Engineer: A proline set within a helix marks this site on a bacterial DUF86 domain-containing protein. The binder is an antibody Fv, numbered sequentially along each chain.

The target is: MKHNKVYLSNILDAIDRILDYTEGISQKEFKENNMIQDAVVRNFEIIGEATKNISSDLRDENKHIPWKNMAGMRDKLIHNYMGVDLDAVWNTIHDILPSLRKDISDLLNKN

The starting design is: VH: EVTLKESGPALVKPTQTLTLTCTFSGFSLSTSAMSVGWIRQPPGKALEWLANIYRYRPNQYNPSLKNRLTISKDTSKNQVVLTMTNMDPVDTATYYCARSYARRADVWGQGTMVTVSS VL: DIQMTQSPSSLSASVGDRVTITCLASEDVEKFLAWYQQKPGKAPKLLIYAADKLESGVPSRFSGSGSGTDYTLTISSLQPEDFATYYCQQHVATSVTFGGGTKVEIK

The two are predicted to dock like this:
Amino acid sequence: MKHNKVYLSNILDAIDRILDYTEGISQKEFKENNMIQDAVVRNFEIIGEATKNISSDLRDENKHIPWKNMAGMRDKLIHNYMGVDLDAVWNTIHDILPSLRKDISDLLNKN
Amino acid sequence: EVTLKESGPALVKPTQTLTLTCTFSGFSLSTSAMSVGWIRQPPGKALEWLANIYRYRPNQYNPSLKNRLTISKDTSKNQVVLTMTNMDPVDTATYYCARSYARRADVWGQGTMVTVSS
Amino acid sequence: DIQMTQSPSSLSASVGDRVTITCLASEDVEKFLAWYQQKPGKAPKLLIYAADKLESGVPSRFSGSGSGTDYTLTISSLQPEDFATYYCQQHVATSVTFGGGTKVEIK
Repeated sequence: MKHNKVYLSNILDAIDRILDYTEGISQKEFKENNMIQDAVVRNFEIIGEATKNISSDLRDENKHIPWKNMAGMRDKLIHNYMGVDLDAVWNTIHDILPSLRKDISDLLNKN
Repeated sequence: EVTLKESGPALVKPTQTLTLTCTFSGFSLSTSAMSVGWIRQPPGKALEWLANIYRYRPNQYNPSLKNRLTISKDTSKNQVVLTMTNMDPVDTATYYCARSYARRADVWGQGTMVTVSS
Repeated sequence: DIQMTQSPSSLSASVGDRVTITCLASEDVEKFLAWYQQKPGKAPKLLIYAADKLESGVPSRFSGSGSGTDYTLTISSLQPEDFATYYCQQHVATSVTFGGGTKVEIK
């Protein structure tokens, strides 16, 4: 419980930064822009780290949210010698983040 | 809840400049990834996108109308303003503002009809 | 600018019919495609985003599919409230383009 609202707000802000940075560019443009890629990856790391600090009680009450996948998001998208899986990153941005944002926003607004 | 409402003149004479205001609530252009856009629809015709305004990204305009359009915001008032110069009778349409999120317009205003005639 | 060709421009159908509407883009829109429903005198309502994601509160009889340049909206069993005009919309980069619309009428 402690600071759940702080961590949820950090997650929400990081999702919004990722969506802002990638708005109005194609997948081809994303793959050609290392600065945007690095910024996006950094914000996935923020999501992962903030998620690890969410209390087990809140996670248990909201099992429809993929807490484990969020917490492991950096490791899933980044390989030590292979670099960043840019297709997986792109697919996560556009297939997962919009609905995840809604779920996190709803939690933040519950109190 | 998220709401948007268009306001402005119902009648405009040819060559005049149209100014429309979108007043919204339930989200902020200064603290979220939400954006606001303008779309118009001539009577009995298809939807036509006009412009979008974002928190960080440059404004986007319909290329065929870019020289006539300016979009701006006042984030303290939750308002977005569209200005369209040199109005012509073919610009007669219902004008909508809408919130955009993740590349789609998920909440729309009710629209305002603008008639351009002498 | 990306052109969106929607077909058919109109169709007549009965309650319970399966309806398909297609949207053809002049270039790859990378699944950044949305579908809207519009009833007379009303603002459009979002149904589908990202080609195949159902917007919250939209009935599951609506589905989207496609990739690249070819996209389809399907209504699996048409209901009385589904008689409306449908629009596709792309937003792959810096401009937004709508299709010409498909009017679904009662037979």

How do they meet?

Analyst: Every structure and binding effect here comes from a computer model's assessment of the interface, with nothing measured. Heavy-chain Y101 and A102 in CDR-H3 rest against that proline, target P98, while heavy-chain R103 hydrogen-bonds to the target backbone at T22 and I25. Heavy-chain R55 forms a salt bridge with target D20, and light-chain F32 lies against target W90 and H94.

Engineer: The first trial is heavy-chain Y56→F/R103→E. What happens?

Analyst: The variant is expected to be a much weaker binder than the start. Originally, Y56 in CDR-H2 leans on target D20, and R103 bonds to the backbone where a target helix runs into a loop. With the hydroxyl removed and the charge reversed, no reliable pose emerges. This pair alone cannot show which substitution is responsible.

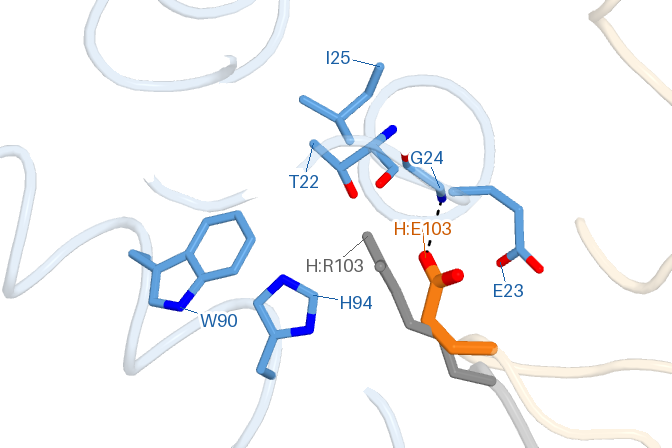
Heavy-chain R103→E is shown with the old side chain in gray, the new one in orange, and target T22 to I25, W90 and H94 in blue. These views use one predicted model apiece and draw its polar contacts as dashes; the text counts only contacts that most of the models share.

Engineer: What about heavy-chain R103→E alone?

Analyst: That is also expected to be a far weaker binder. Arginine can donate hydrogen bonds to the backbone carbonyls of target T22 and I25, whereas a glutamate side chain cannot. The new contacts are uncertain, but losing that donor is a plausible cause.

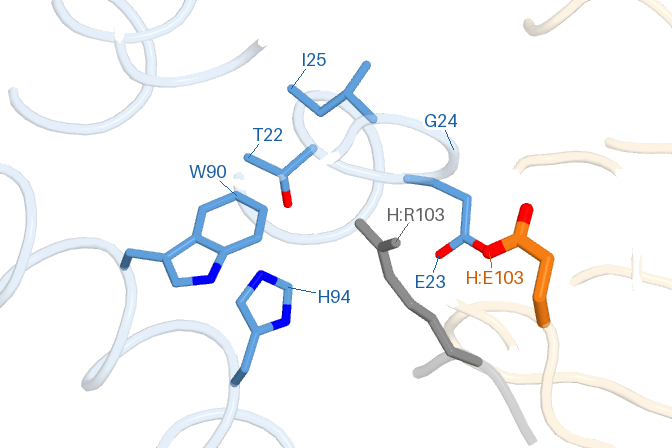
Heavy-chain R103→E is overlaid on the earlier pose beside target T22 to I25, W90 and H94.

Engineer: And heavy-chain R104→G/light-chain V92→A?

Analyst: A much weaker binder is expected. In the start, R104 only grazes target P98, and V92 has little contact with target I25 and S26, so the contacts hardly explain the drop. The variant cannot be placed confidently. Glycine might loosen CDR-H3, though neither substitution is isolated.

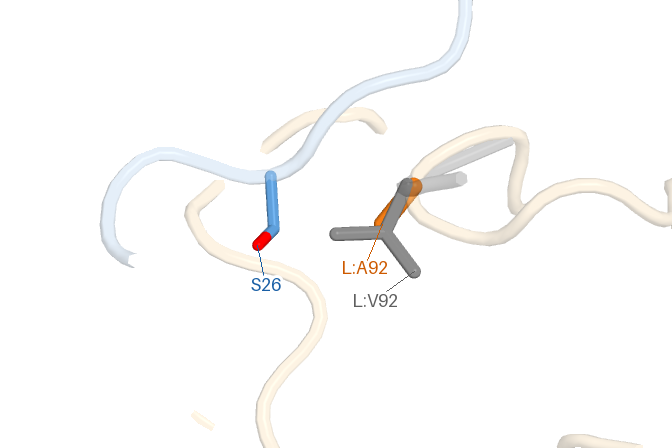
Light-chain V92→A is superimposed on the earlier pose near target S26.

Engineer: How does heavy-chain R103→E/light-chain A93→G fare?

Analyst: It is expected to be a far weaker binder than the start. A93 in CDR-L3 merely brushes target G24, and there is no dependable pose to show what glycine does. Since R103→E causes a large loss by itself, this says little about the light-chain substitution.

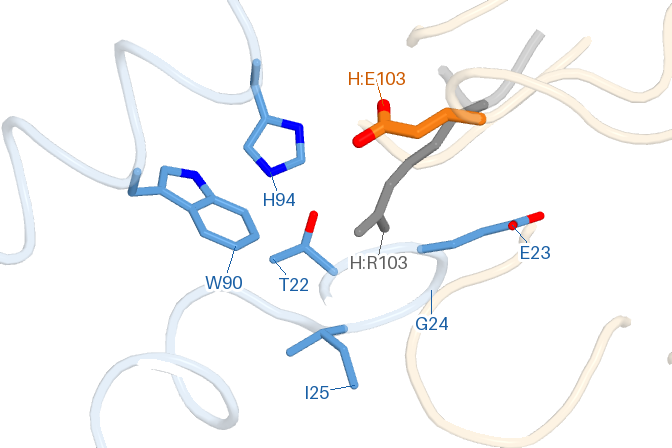
Heavy-chain R103→E appears with target T22 to I25, W90 and H94.

Engineer: What does heavy-chain R103→Y/light-chain V92→W do?

Analyst: The expectation is a much weaker binder. Both original residues sit by target I25, R103 bonding to its backbone and V92 just reaching it. Two bulky aromatics could crowd that loop, but without a trustworthy pose this remains an inference.

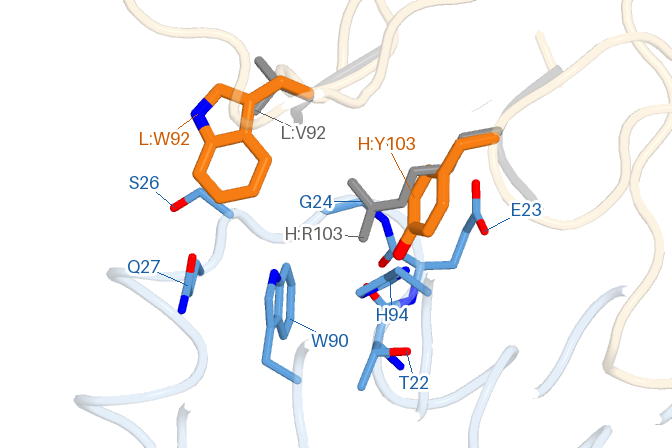
Heavy-chain R103→Y/light-chain V92→W is laid over the earlier pose with target T22 to G24, S26, Q27, W90 and H94.

Engineer: Take heavy-chain S32→K/light-chain V92→D. Where does it land?

Analyst: This pair is expected to be a far weaker binder. S32 in CDR-H1 skims target D16, D20 and R101, while V92 skims target I25 and S26. Both positions gain a charge, which can be costly if shielded from water without a partner. The new arrangement is unresolved, so the cause stays open.

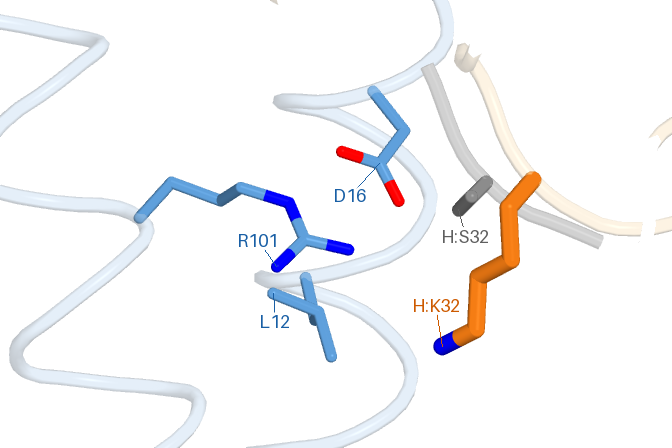
Heavy-chain S32→K is drawn with target L12, D16 and R101.

Engineer: And heavy-chain M34→D/R103→N?

Analyst: Against the start, it is expected to be a much weaker binder. M34 has only marginal contact with target R101, and the variant has no credible pose. Asparagine can donate hydrogen bonds but may be too short to reach target T22 and I25 as arginine does. The added aspartate could also contribute.

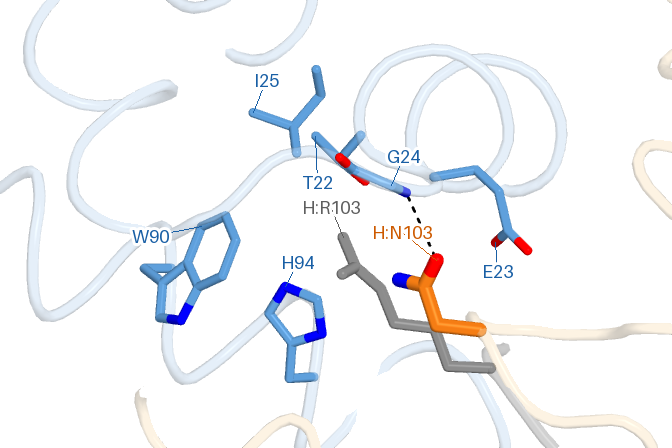
Heavy-chain R103→N is seen beside target T22 to I25, W90 and H94.

Engineer: What comes of heavy-chain R103→Y on its own?

Analyst: A far weaker binder is expected, even without the light-chain tryptophan. Tyrosine's placement is uncertain, but its rigid ring and single hydroxyl probably cannot reproduce arginine's bonds to target T22 and I25. Avoiding a negative charge here is apparently not enough.

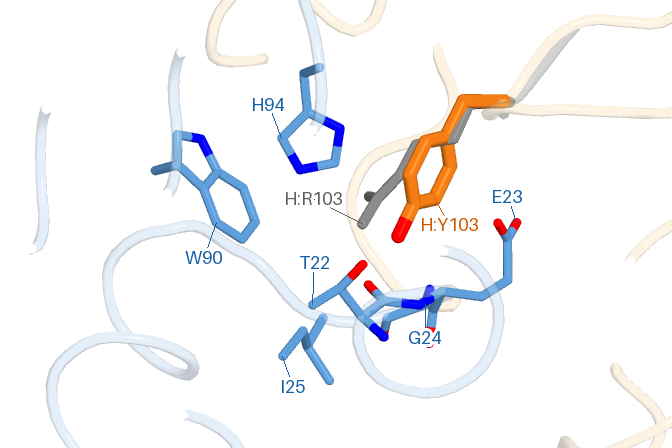
Heavy-chain R103→Y is overlaid on the earlier pose among target T22 to I25, W90 and H94.

Engineer: How about light-chain A93→R?

Analyst: This one is expected to be a stronger binder, and it becomes the current lead. Where alanine hardly reaches target G24, arginine lies against target S26 and E29. Its length probably bridges the gap, and its charge may suit the acidic E29, although no salt bridge is predicted. Heavy-chain M34 also settles against target R101.

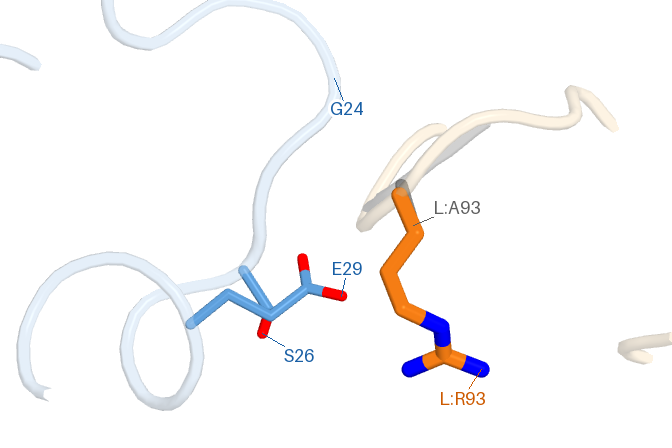
Light-chain A93→R is shown with target G24, S26 and E29.

Engineer: On that lead, what does heavy-chain R103→E/light-chain V92→L give?

Analyst: It is expected to be a much weaker binder. In the current lead, V92 rests on target S26 and R103 keeps its backbone bonds, whereas the variant has no reliable placement. The glutamate could account for the loss, leaving leucine's effect unknown.

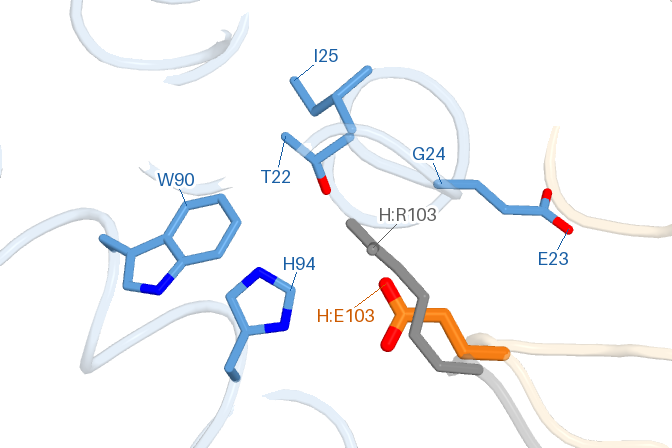
Heavy-chain R103→E is pictured near target T22 to I25, W90 and H94.

Engineer: And heavy-chain Y54→N/Y56→I?

Analyst: A stronger binder is expected, so both join light-chain R93 in the current lead. Isoleucine keeps the contact Y56 makes with target D20, while asparagine gives up most of Y54's contact with target E23. Elsewhere, heavy-chain A33 gains a backbone hydrogen bond to target D16, and heavy-chain M34 loses its packing against target R101. Smaller CDR-H2 side chains may let the heavy chain sit more favorably on the helix, but neither earns the credit alone.

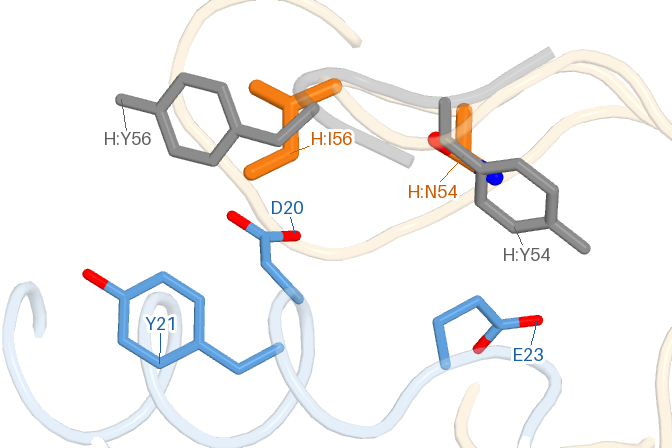
Heavy-chain Y54→N/Y56→I appears beside target D20, Y21 and E23.

Engineer: What follows from heavy-chain A33→R/Y101→L?

Analyst: The result is expected to be a far weaker binder than the current lead. A33 fits against target D16 and L19, where arginine may lack room. Y101 spans target L19, P98 and R101 and hydrogen-bonds to the P98 backbone, and leucine has neither its ring nor its hydroxyl. Either change could be responsible, and no confident structure distinguishes them.

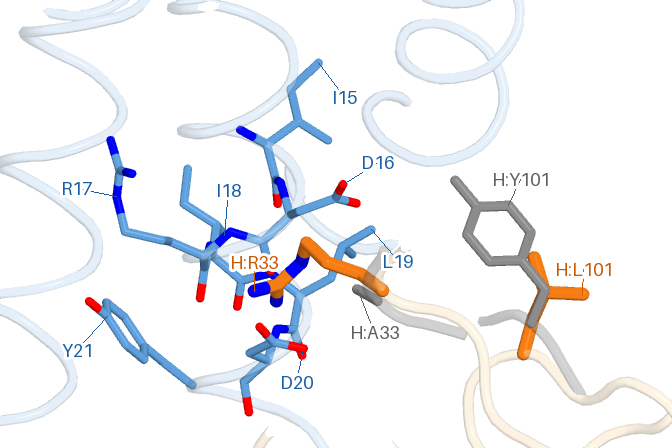
Heavy-chain A33→R/Y101→L is superimposed on the earlier pose with target I15 to Y21.

Engineer: What about heavy-chain A102→G?

Analyst: It is expected to be a much weaker binder. Alanine sits against the ring of target P98, and the glycine variant cannot be positioned reliably. Removing the methyl group probably costs a snug nonpolar contact, and it may also make CDR-H3 more flexible.

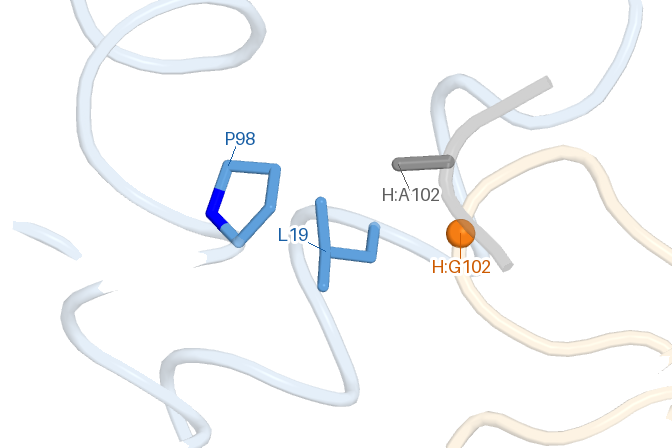
Heavy-chain A102→G is drawn near target L19 and P98.

Engineer: How does heavy-chain R103→E behave in the current lead?

Analyst: Here too, a far weaker binder is expected. The lead still uses R103 to hold the backbone of target T22 and I25, and glutamate yields no convincing pose. The substitutions carried forward do not appear to compensate for that loss.

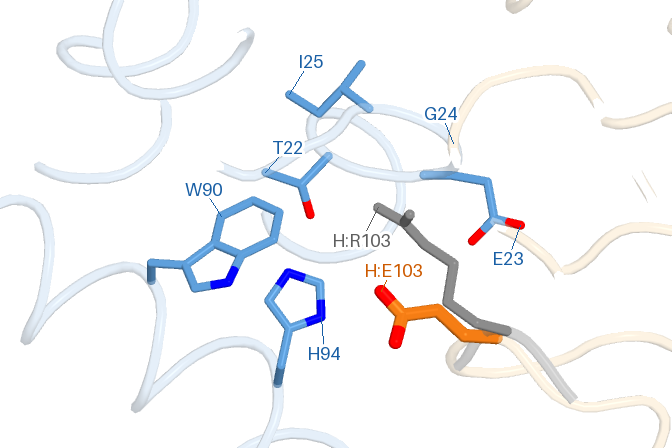
Heavy-chain R103→E is displayed with target T22 to I25, W90 and H94.

Engineer: And heavy-chain A33→G/light-chain F32→L?

Analyst: That variant is expected to be a much weaker binder. Glycine loses the backbone hydrogen bond to target D16 and only brushes D16, L19 and D20. Leucine keeps phenylalanine's contact with target H94 but loses W90. Heavy-chain R57 also leaves target D20, light-chain R93 leaves target E29, and heavy-chain Y101 trades its hydrogen bond to target P98 for one to target R101.

Heavy-chain S32 now meets target D16 and heavy-chain N54 hydrogen-bonds to target E23, apparently without making up the difference. Lost packing is a likely cause, though it cannot be divided between the substitutions.

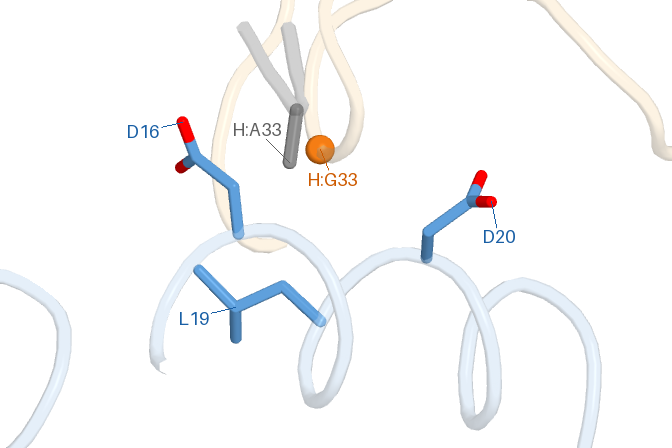
Heavy-chain A33→G is shown beside target D16, L19 and D20.

Engineer: What happens with heavy-chain S100→V/A105→S?

Analyst: The pair is expected to be a stronger binder and is carried forward. Neither CDR-H3 position makes lasting contact with the target, before or after. Elsewhere, heavy-chain Q60 gains a hydrogen bond to target E23, and light-chain R93 picks up its contact with target S26 again. A shift in loop shape is possible, but direct contacts do not explain the gain.

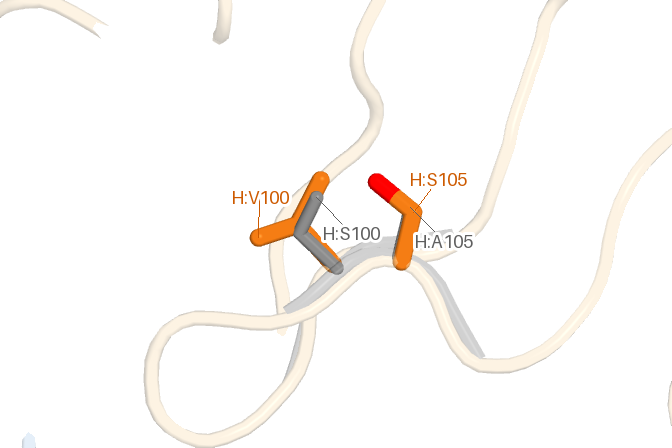
Heavy-chain S100→V/A105→S is shown with no target residue close enough to draw.

Engineer: Which design ranks best overall?

Analyst: The one combining heavy-chain Y54→N/Y56→I/S100→V/A105→S with light-chain A93→R, which is expected to be a much stronger binder than the start and has a confidently modelled interface.

Its sequence is: VH: EVTLKESGPALVKPTQTLTLTCTFSGFSLSTSAMSVGWIRQPPGKALEWLANINRIRPNQYNPSLKNRLTISKDTSKNQVVLTMTNMDPVDTATYYCARVYARRSDVWGQGTMVTVSS VL: DIQMTQSPSSLSASVGDRVTITCLASEDVEKFLAWYQQKPGKAPKLLIYAADKLESGVPSRFSGSGSGTDYTLTISSLQPEDFATYYCQQHVRTSVTFGGGTKVEIK

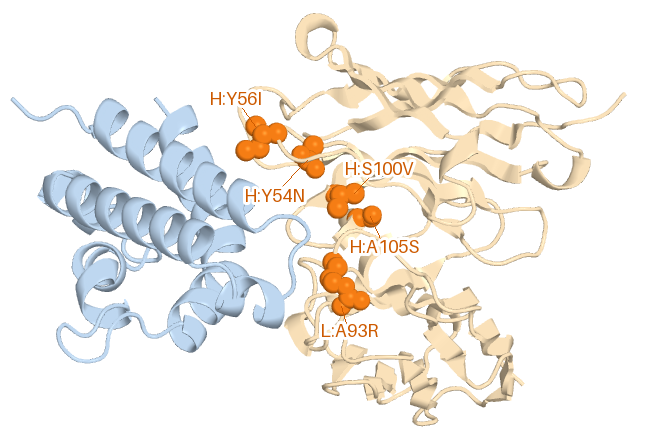
The whole final complex shows the target in pale blue and the binder in pale orange, with side chains that differ from the start as orange spheres.

Engineer: So what does this target want from a binder?

Analyst: The predictions favor arginine at heavy-chain 103 for the backbone of target T22 and I25, alanine over glycine at heavy-chain 102 against target P98, and arginine at light-chain 93 reaching target S26 and E29. Single substitutions support all three.

On paired evidence only, they favor alanine at heavy-chain 33 beside target D16 and L19, an aromatic at heavy-chain 101 across target L19, P98 and R101, and another at light-chain 32 against target W90 and H94. They also prefer heavy-chain N54 with I56 over two tyrosines, and heavy-chain V100 with S105. The salt bridge from heavy-chain R55 to target D20 persists but is never varied.

The changes to avoid are glutamate or tyrosine at heavy-chain 103, probably asparagine there too, and glycine at heavy-chain 102. Substitutions at heavy-chain 32, 34 and 104 and light-chain 92 call for caution, since they appear only in pairs predicted to bind much more weakly.